The target is the regulator of nucleoside diphosphate kinase from Cyclobacterium.

Target sequence: MIPLIKTSDADAIFSTINELTPEEKTKEVRQLVSEIQHAKKVTDASMPRKVIQLNSYFEAKFEKNEQLIAMTLVLPKAADLEANRLSLFSPLGVALIGYKEGDRVEWPLPVGRRIIQILKVKNPETVPAS

Starting nanobody, numbered sequentially along the chain: QGQLVESGGGLVQPGGSLRLSCADAGSFFDIFAMGWYRQAPGKERELVARITIDGSTYYADFVKGRFTISRDNAKSTLYLQMNSLKPEDTAMYYCAKLAGNYDSQEGAYWGQGTRVTVSA

The two are predicted to dock like this:
């Protein structure tokens, strides 16, 4: 599966990464750079409605676990776990960006692979993601 | 998200040891980086130690090898083993589930804290 990345999101993400110190450029950030470089880039107007992008609300679960993950994917400065806003630069955020509702995403963890099922994606109907 | 409940604090003499625990009653403990922070009265909250989902650890300079952070994903519990305690370690100690990057307490989910007092 090849993730879809909106060009305005790619620009915002790289701008954020360029401001990071070397210490802040974790392996997750490096993985994100590689994934965006290999992703299919689409214009904002062509971005499908059910793809996880910046500011998406998503619901997902691990394949062996019925507990629901329900969060909004944001850039690090907007992260707030009490409000269920997950940083894109987290391991989970990097795993999910660019995948769509109904996708089964393999998440390689240090101790083994896990499958995440994307159950729901909600994006604004008519406006670009900010 | 769940609740984080710290325990293990108390009164101890200088040079003593304490083991702090933080139980995550919620889901998804194993997919978040975790940290211990502390706040003395009138001071800003400061990082003590941080541990990633793959087990890499980071310590504040003042720790100087005296503390060890660890996690048990099967028990959804974070630990801080504190040895060679000094009076300046007196503070409220907080468990934190970190929002995303490994360095930021902004956006973290916090426990209510456990008090550590080091005095003669």

All structures and binding outcomes here are computed rather than measured.

For the L98N+G100Y variant, the predicted strength of binding shrinks. In the starting nanobody's CDR3 loop, Leu98 only grazes the target's Leu81, and Gly100 sits lightly against the target's Phe89 and Ser90. After the substitutions, the binder has no reliable placement on the target. Tyrosine may be too bulky for the glycine's space, or the loop may miss its hydrophobic leucine. The starting design remains the parent sequence.

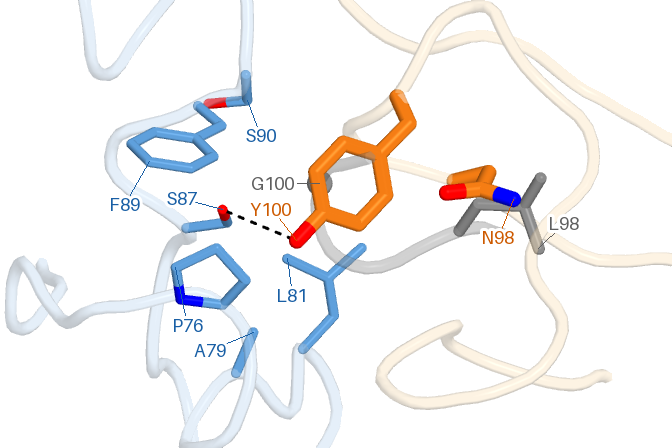
L98N+G100Y near target Leu81, Ser87, Phe89 and Ser90, with old side chains in gray, new ones in orange and target residues in blue. In every panel, a dashed line is a polar contact in that particular model; the text goes by what most predictions agree on, which may be fewer bonds.

I53V+Y102L appears detrimental to predicted binding. In the parent sequence, Ile53 of CDR2 rests against the target's Pro91, and Tyr102 of CDR3 against the target's Thr26. Both replacements are smaller and might fall short of those partners, but the variant's modeled complex is too uncertain to show this. Neither is kept.

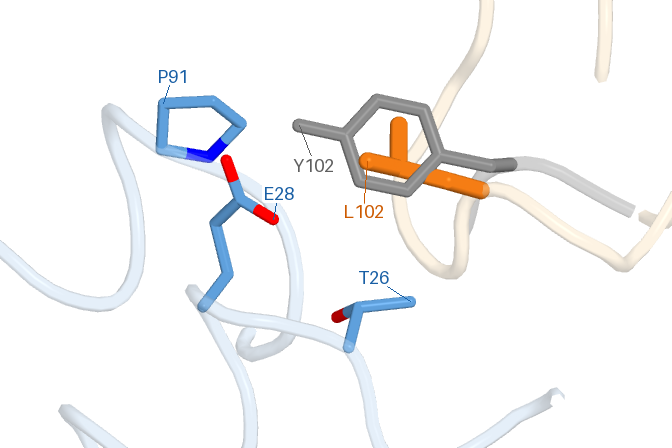
Y102L with target Thr26, Glu28 and Pro91.

Y109E: a worse binder, by prediction. The binder's Tyr109, at the end of CDR3, lies against the target's Leu81 and Glu82, whereas glutamate hardly reaches either. The likely costs are the loss of a broad ring against the leucine and the arrival of a negative charge near an acidic residue. Tyr109 stays.

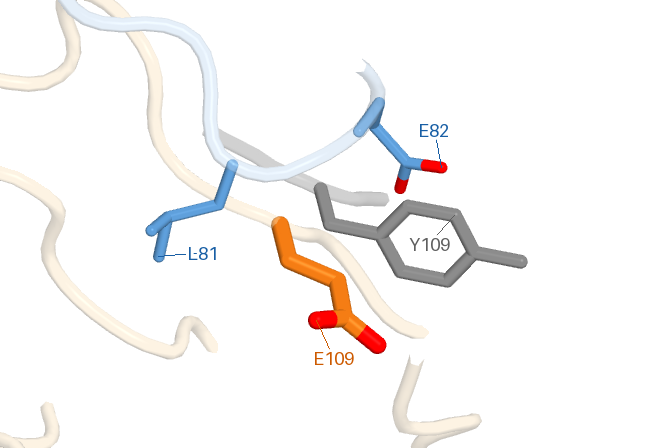
Y109E beside target Leu81 and Glu82.

Modeling suggests that A99I, versus the parent sequence, greatly loosens binding to the target. Ala99 in CDR3 brushes the target's Ala79, Leu81, Ser87 and Ser90. Such light contacts can look like room to grow, yet with isoleucine no convincing bound arrangement emerges. The space probably accepts a methyl group but not a branched side chain, and alanine is retained.

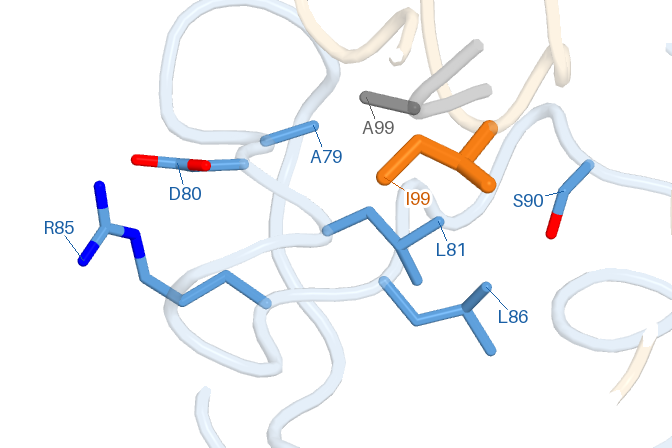
A99I among target Ala79, Leu81, Leu86 and Ser90.

Consider G107H. Relative to the parent sequence, the predicted affinity of this binder is sharply lowered. Gly107 in CDR3 forms a backbone-to-backbone hydrogen bond with the target's Leu81, while the histidine variant cannot be positioned with confidence. That bond requires the main chains to approach closely, and glycine's small size and flexibility may be what allows it. The parent sequence is still the starting design.

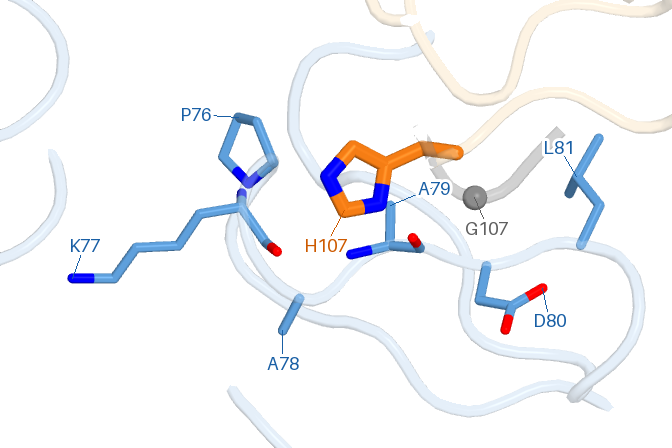
G107H beside the target stretch from Pro76 to Leu81.

For the S27H+S56R variant, the computed strength of binding grows. In CDR1, His27 keeps the hydrogen bond that serine makes to the target's Gln67 and also leans against that residue. In CDR2, Ser56 has no consistent partner, but the longer Arg56 lies along the target's Lys27 and forms a salt bridge with its Glu28. The new charge pair is a plausible source of the gain, though this variant alone cannot separate the substitutions. Both enter the parent sequence.

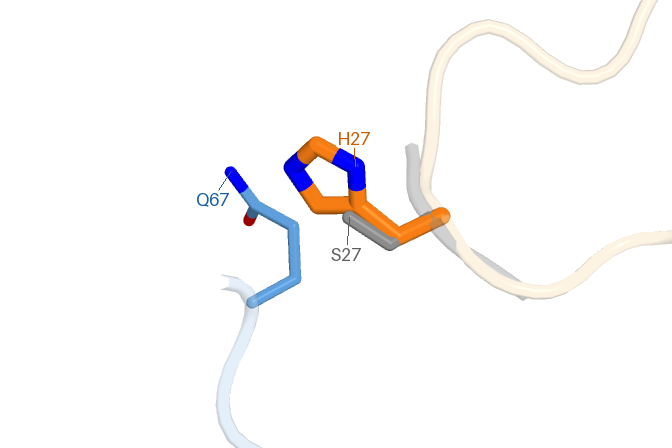
S27H next to target Gln67.

F28I+F32Y appears highly detrimental to modeled binding. These CDR1 phenylalanines cover a largely hydrophobic surface: Phe28 meets the target's Phe62, Gln67, Leu68 and Ile69, and Phe32 meets its Met71 and Leu81. The variant finds no dependable fit. Isoleucine gives up a flat aromatic face and tyrosine brings a hydroxyl into greasy surroundings, so either could be responsible. Both phenylalanines stay.

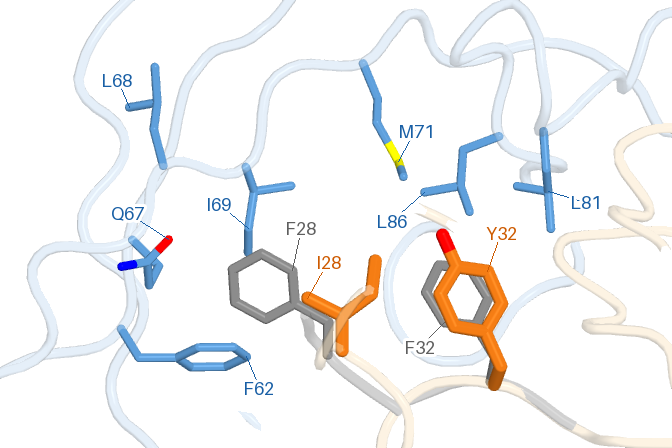
F28I+F32Y laid onto the parent sequence's pose, with target Phe62, Gln67, Leu68, Ile69, Met71 and Leu81.

D30F: a better binder, according to the prediction. Asp30 in CDR1 forms a salt bridge with the target's Arg114, and phenylalanine trades it for contact with the target's Phe62 and Leu109. Salt bridges near water often contribute little, because each charge is already well solvated when unpaired. Covering hydrophobic surface seems to be worth more here, and Phe30 is carried forward.

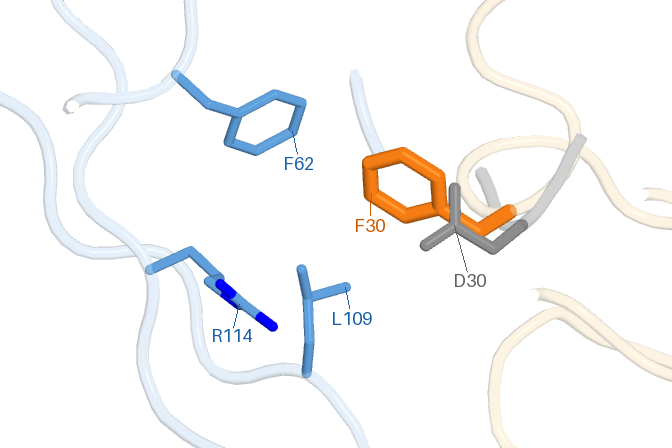
D30F with target Phe62, Leu109 and Arg114.

The modeled complex suggests that I53Y+N101E, versus the parent sequence, tightens binding to the target. Like the isoleucine before it, Tyr53 touches the target's Pro91 and Trp107, and it adds a hydrogen bond to the backbone of target Pro108. In CDR3, Glu101 stays against the target's Glu28 and Pro91, but replaces asparagine's hydrogen bond to Glu28 with a close pairing of negative charges. Elsewhere, the binder's Phe32, Ala99 and Tyr102 lose contact with the target's Met71, Leu81 and Phe89, respectively. The tyrosine is the easier change to rationalize, but the contacts do not settle where the net gain comes from. Both substitutions are kept.

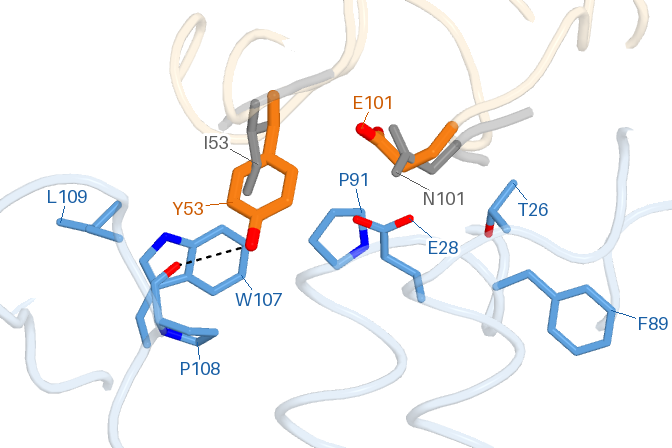
I53Y+N101E with target Glu28, Pro91, Trp107 and Pro108.

Consider R56Y. Relative to the parent sequence, the expected affinity is lowered. The binder's Arg56 pairs with the target's Glu28 and rests against its Lys27, whereas tyrosine makes no lasting contact. The binder's Tyr102 also slips away from target Thr26. Arginine's reach and salt bridge apparently outweigh any repulsion from the lysine, and it stays.

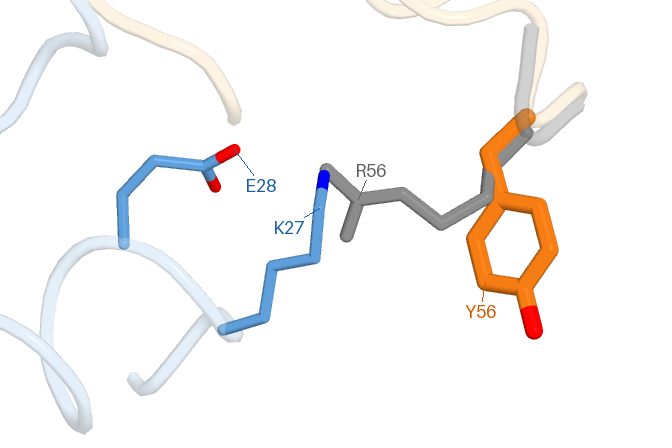
R56Y near target Lys27 and Glu28.

For the H27S variant, the predicted strength of binding persists at about the same level. The restored serine still hydrogen bonds to the target's Gln67, so histidine's extra surface contact seems to matter little. This points to Arg56 as the main contributor in S27H+S56R, although other positions have changed since then. The parent sequence keeps His27.

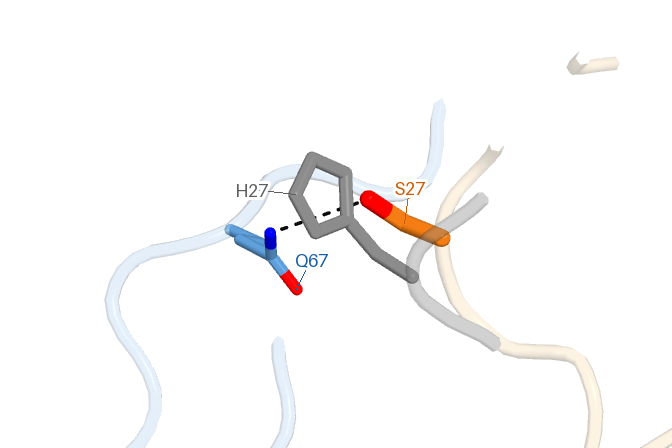
H27S next to target Gln67.

G100N appears beneficial to predicted binding. In the current parent sequence, Gly100 has no stable contact with the target, while asparagine reaches the target's Ser87 and forms a hydrogen bond. The position can therefore take a side chain, despite the result for L98N+G100Y. A compact polar group may fit where a large ring does not, though L98N could also explain that earlier loss. Asn100 joins the parent sequence.

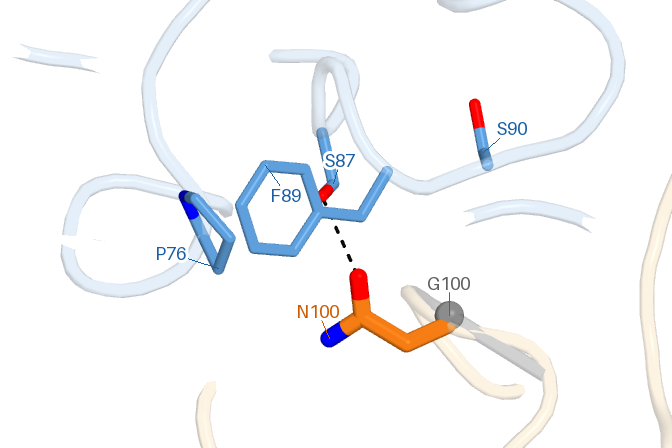
G100N with target Pro76, Ser87, Phe89 and Ser90.

F28M+Y102R: a worse binder in the model. Met28 preserves contact with the target's Phe62, Gln67 and Ile69 but misses Leu68. Arg102 still meets the target's Glu24 but gives up tyrosine's contact with Thr26. Meanwhile, the binder's Asn100 loses its hydrogen bond to target Ser87 and settles against target Phe89. Each substitution swaps a rigid ring for a flexible chain, which may cover the surface less well. Their separate costs are unknown, and neither is kept.

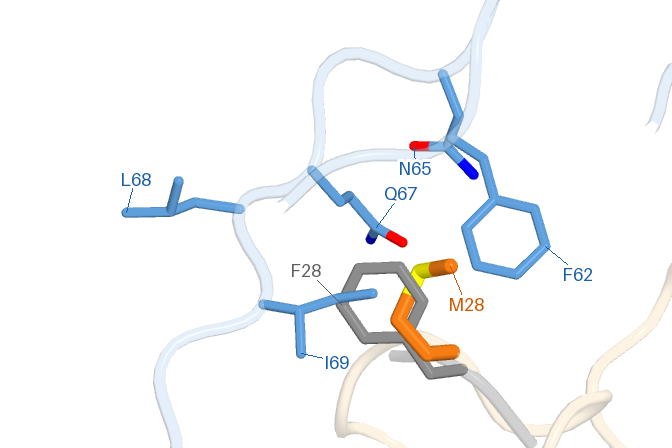
F28M with target Phe62, Gln67, Leu68 and Ile69.

The modeled complex suggests that K97F loosens binding compared with the parent sequence. Lys97, at the base of CDR3, lies against the target's Leu81. Phenylalanine might seem a natural partner for leucine, yet it makes only glancing contact, and the binder's Phe28 and Phe30 lose touch with target Leu68 and Arg114, respectively. Lysine's long, flexible hydrocarbon stem may fit where a rigid ring nudges the binder out of position. Lys97 remains.

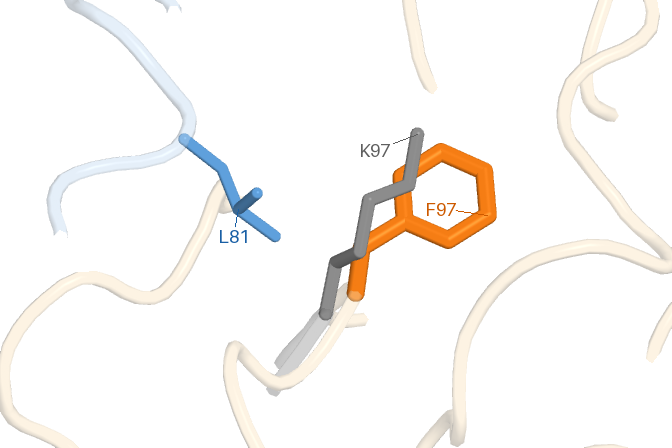
K97F beside target Leu81.

Consider E101Y+Y102R. Relative to the parent sequence, the computed affinity is greatly lowered. Glu101 sits against the target's Glu28 and Pro91, but Tyr101 lies instead against its Leu20, Glu24, Thr26 and Phe89. Arg102 again keeps target Glu24 and loses Thr26, while the binder's Asn100 gains a hydrogen bond to the backbone of target Pro76. With a repulsion removed and new interactions formed, the contacts do not readily explain so large a drop. Every variant that replaces Tyr102 fares worse, although none replaces it alone. The pair is discarded.

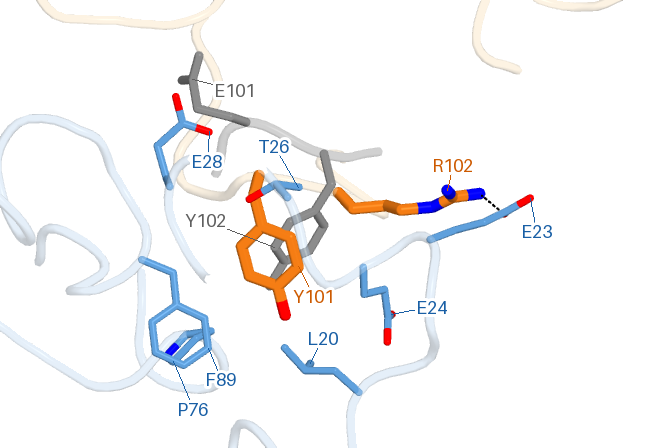
E101Y+Y102R with target Leu20, Glu24, Thr26, Glu28 and Phe89.

For the R56S+E101N variant, the predicted strength of binding shrinks dramatically. Both positions return to their starting residues. Ser56 loses arginine's hold on the target's Lys27 and Glu28, while Asn101 recovers its hydrogen bond to Glu28. The binder's Ala99 and Tyr102 regain target Leu81 and Phe89, respectively, and its Asp54 no longer sits close to the like charge of target Glu28. On the other hand, the binder's Phe30 parts from target Arg114, and its Asn100 loses the bond to target Ser87. Read alongside R56Y, this suggests that easing repulsion cannot make up for losing Arg56, though E101N may carry a cost of its own. Neither reversion is kept.

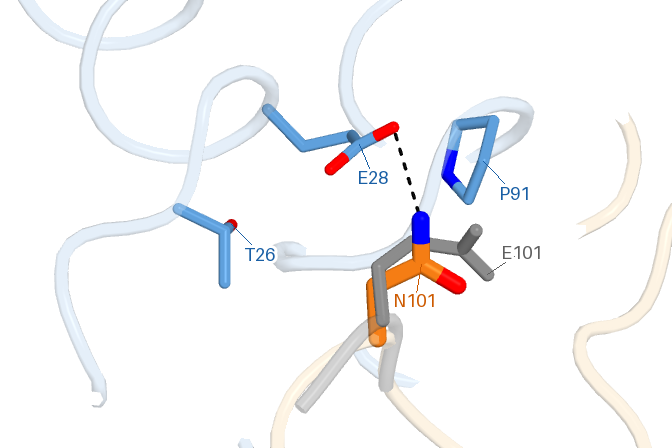
E101N with target Thr26, Glu28 and Pro91.

The best design overall carries S27H+D30F+I53Y+S56R+G100N+N101E. It is predicted to bind far better than the starting nanobody, and its interface is modeled with confidence.

Final sequence: QGQLVESGGGLVQPGGSLRLSCADAGHFFFIFAMGWYRQAPGKERELVARITYDGRTYYADFVKGRFTISRDNAKSTLYLQMNSLKPEDTAMYYCAKLANEYDSQEGAYWGQGTRVTVSA

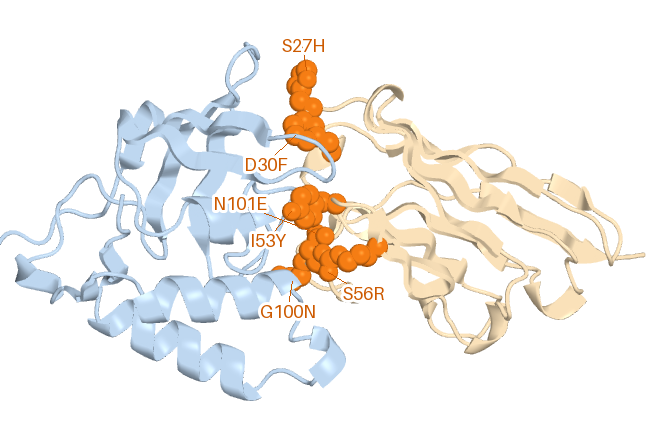
The final complex, with the target in pale blue, the binder in pale orange and the side chains that differ from the start as orange spheres.

Against this target, the predictions favor a hydrophobic, largely aromatic CDR1. The binder's Phe28, Phe30 and Ile31 gather around the target's Phe62, and its Phe32 covers target Leu81 and Leu86. Phenylalanine does better than aspartate at position 30, where it ends up against target Arg114 as well. Position 27 is more forgiving, since either serine or histidine can hydrogen bond to target Gln67.

In CDR2, they favor a long, positive side chain at position 56 to pair with the target's Glu28, alongside the salt bridge from binder Asp54 to target Lys27. The binder's Tyr53 covers target Pro91 and Trp107, though its hydrogen bond to Pro108 is absent from the final model and its benefit is seen only together with Glu101.

In CDR3, they favor a close fit around the target's Leu81 and Glu82, with small residues at binder positions 99 and 107, a flexible lysine at 97 and a tyrosine at 109. The binder's Asn100 supplies a compact polar partner for target Ser87, and its Tyr102 is probably worth keeping against target Glu24 and Thr26. The predictions argue against adding bulk at binder positions 97, 99 or 107, placing an acid at 109, removing Arg56 or, more tentatively, giving up the rings at 28 and 102.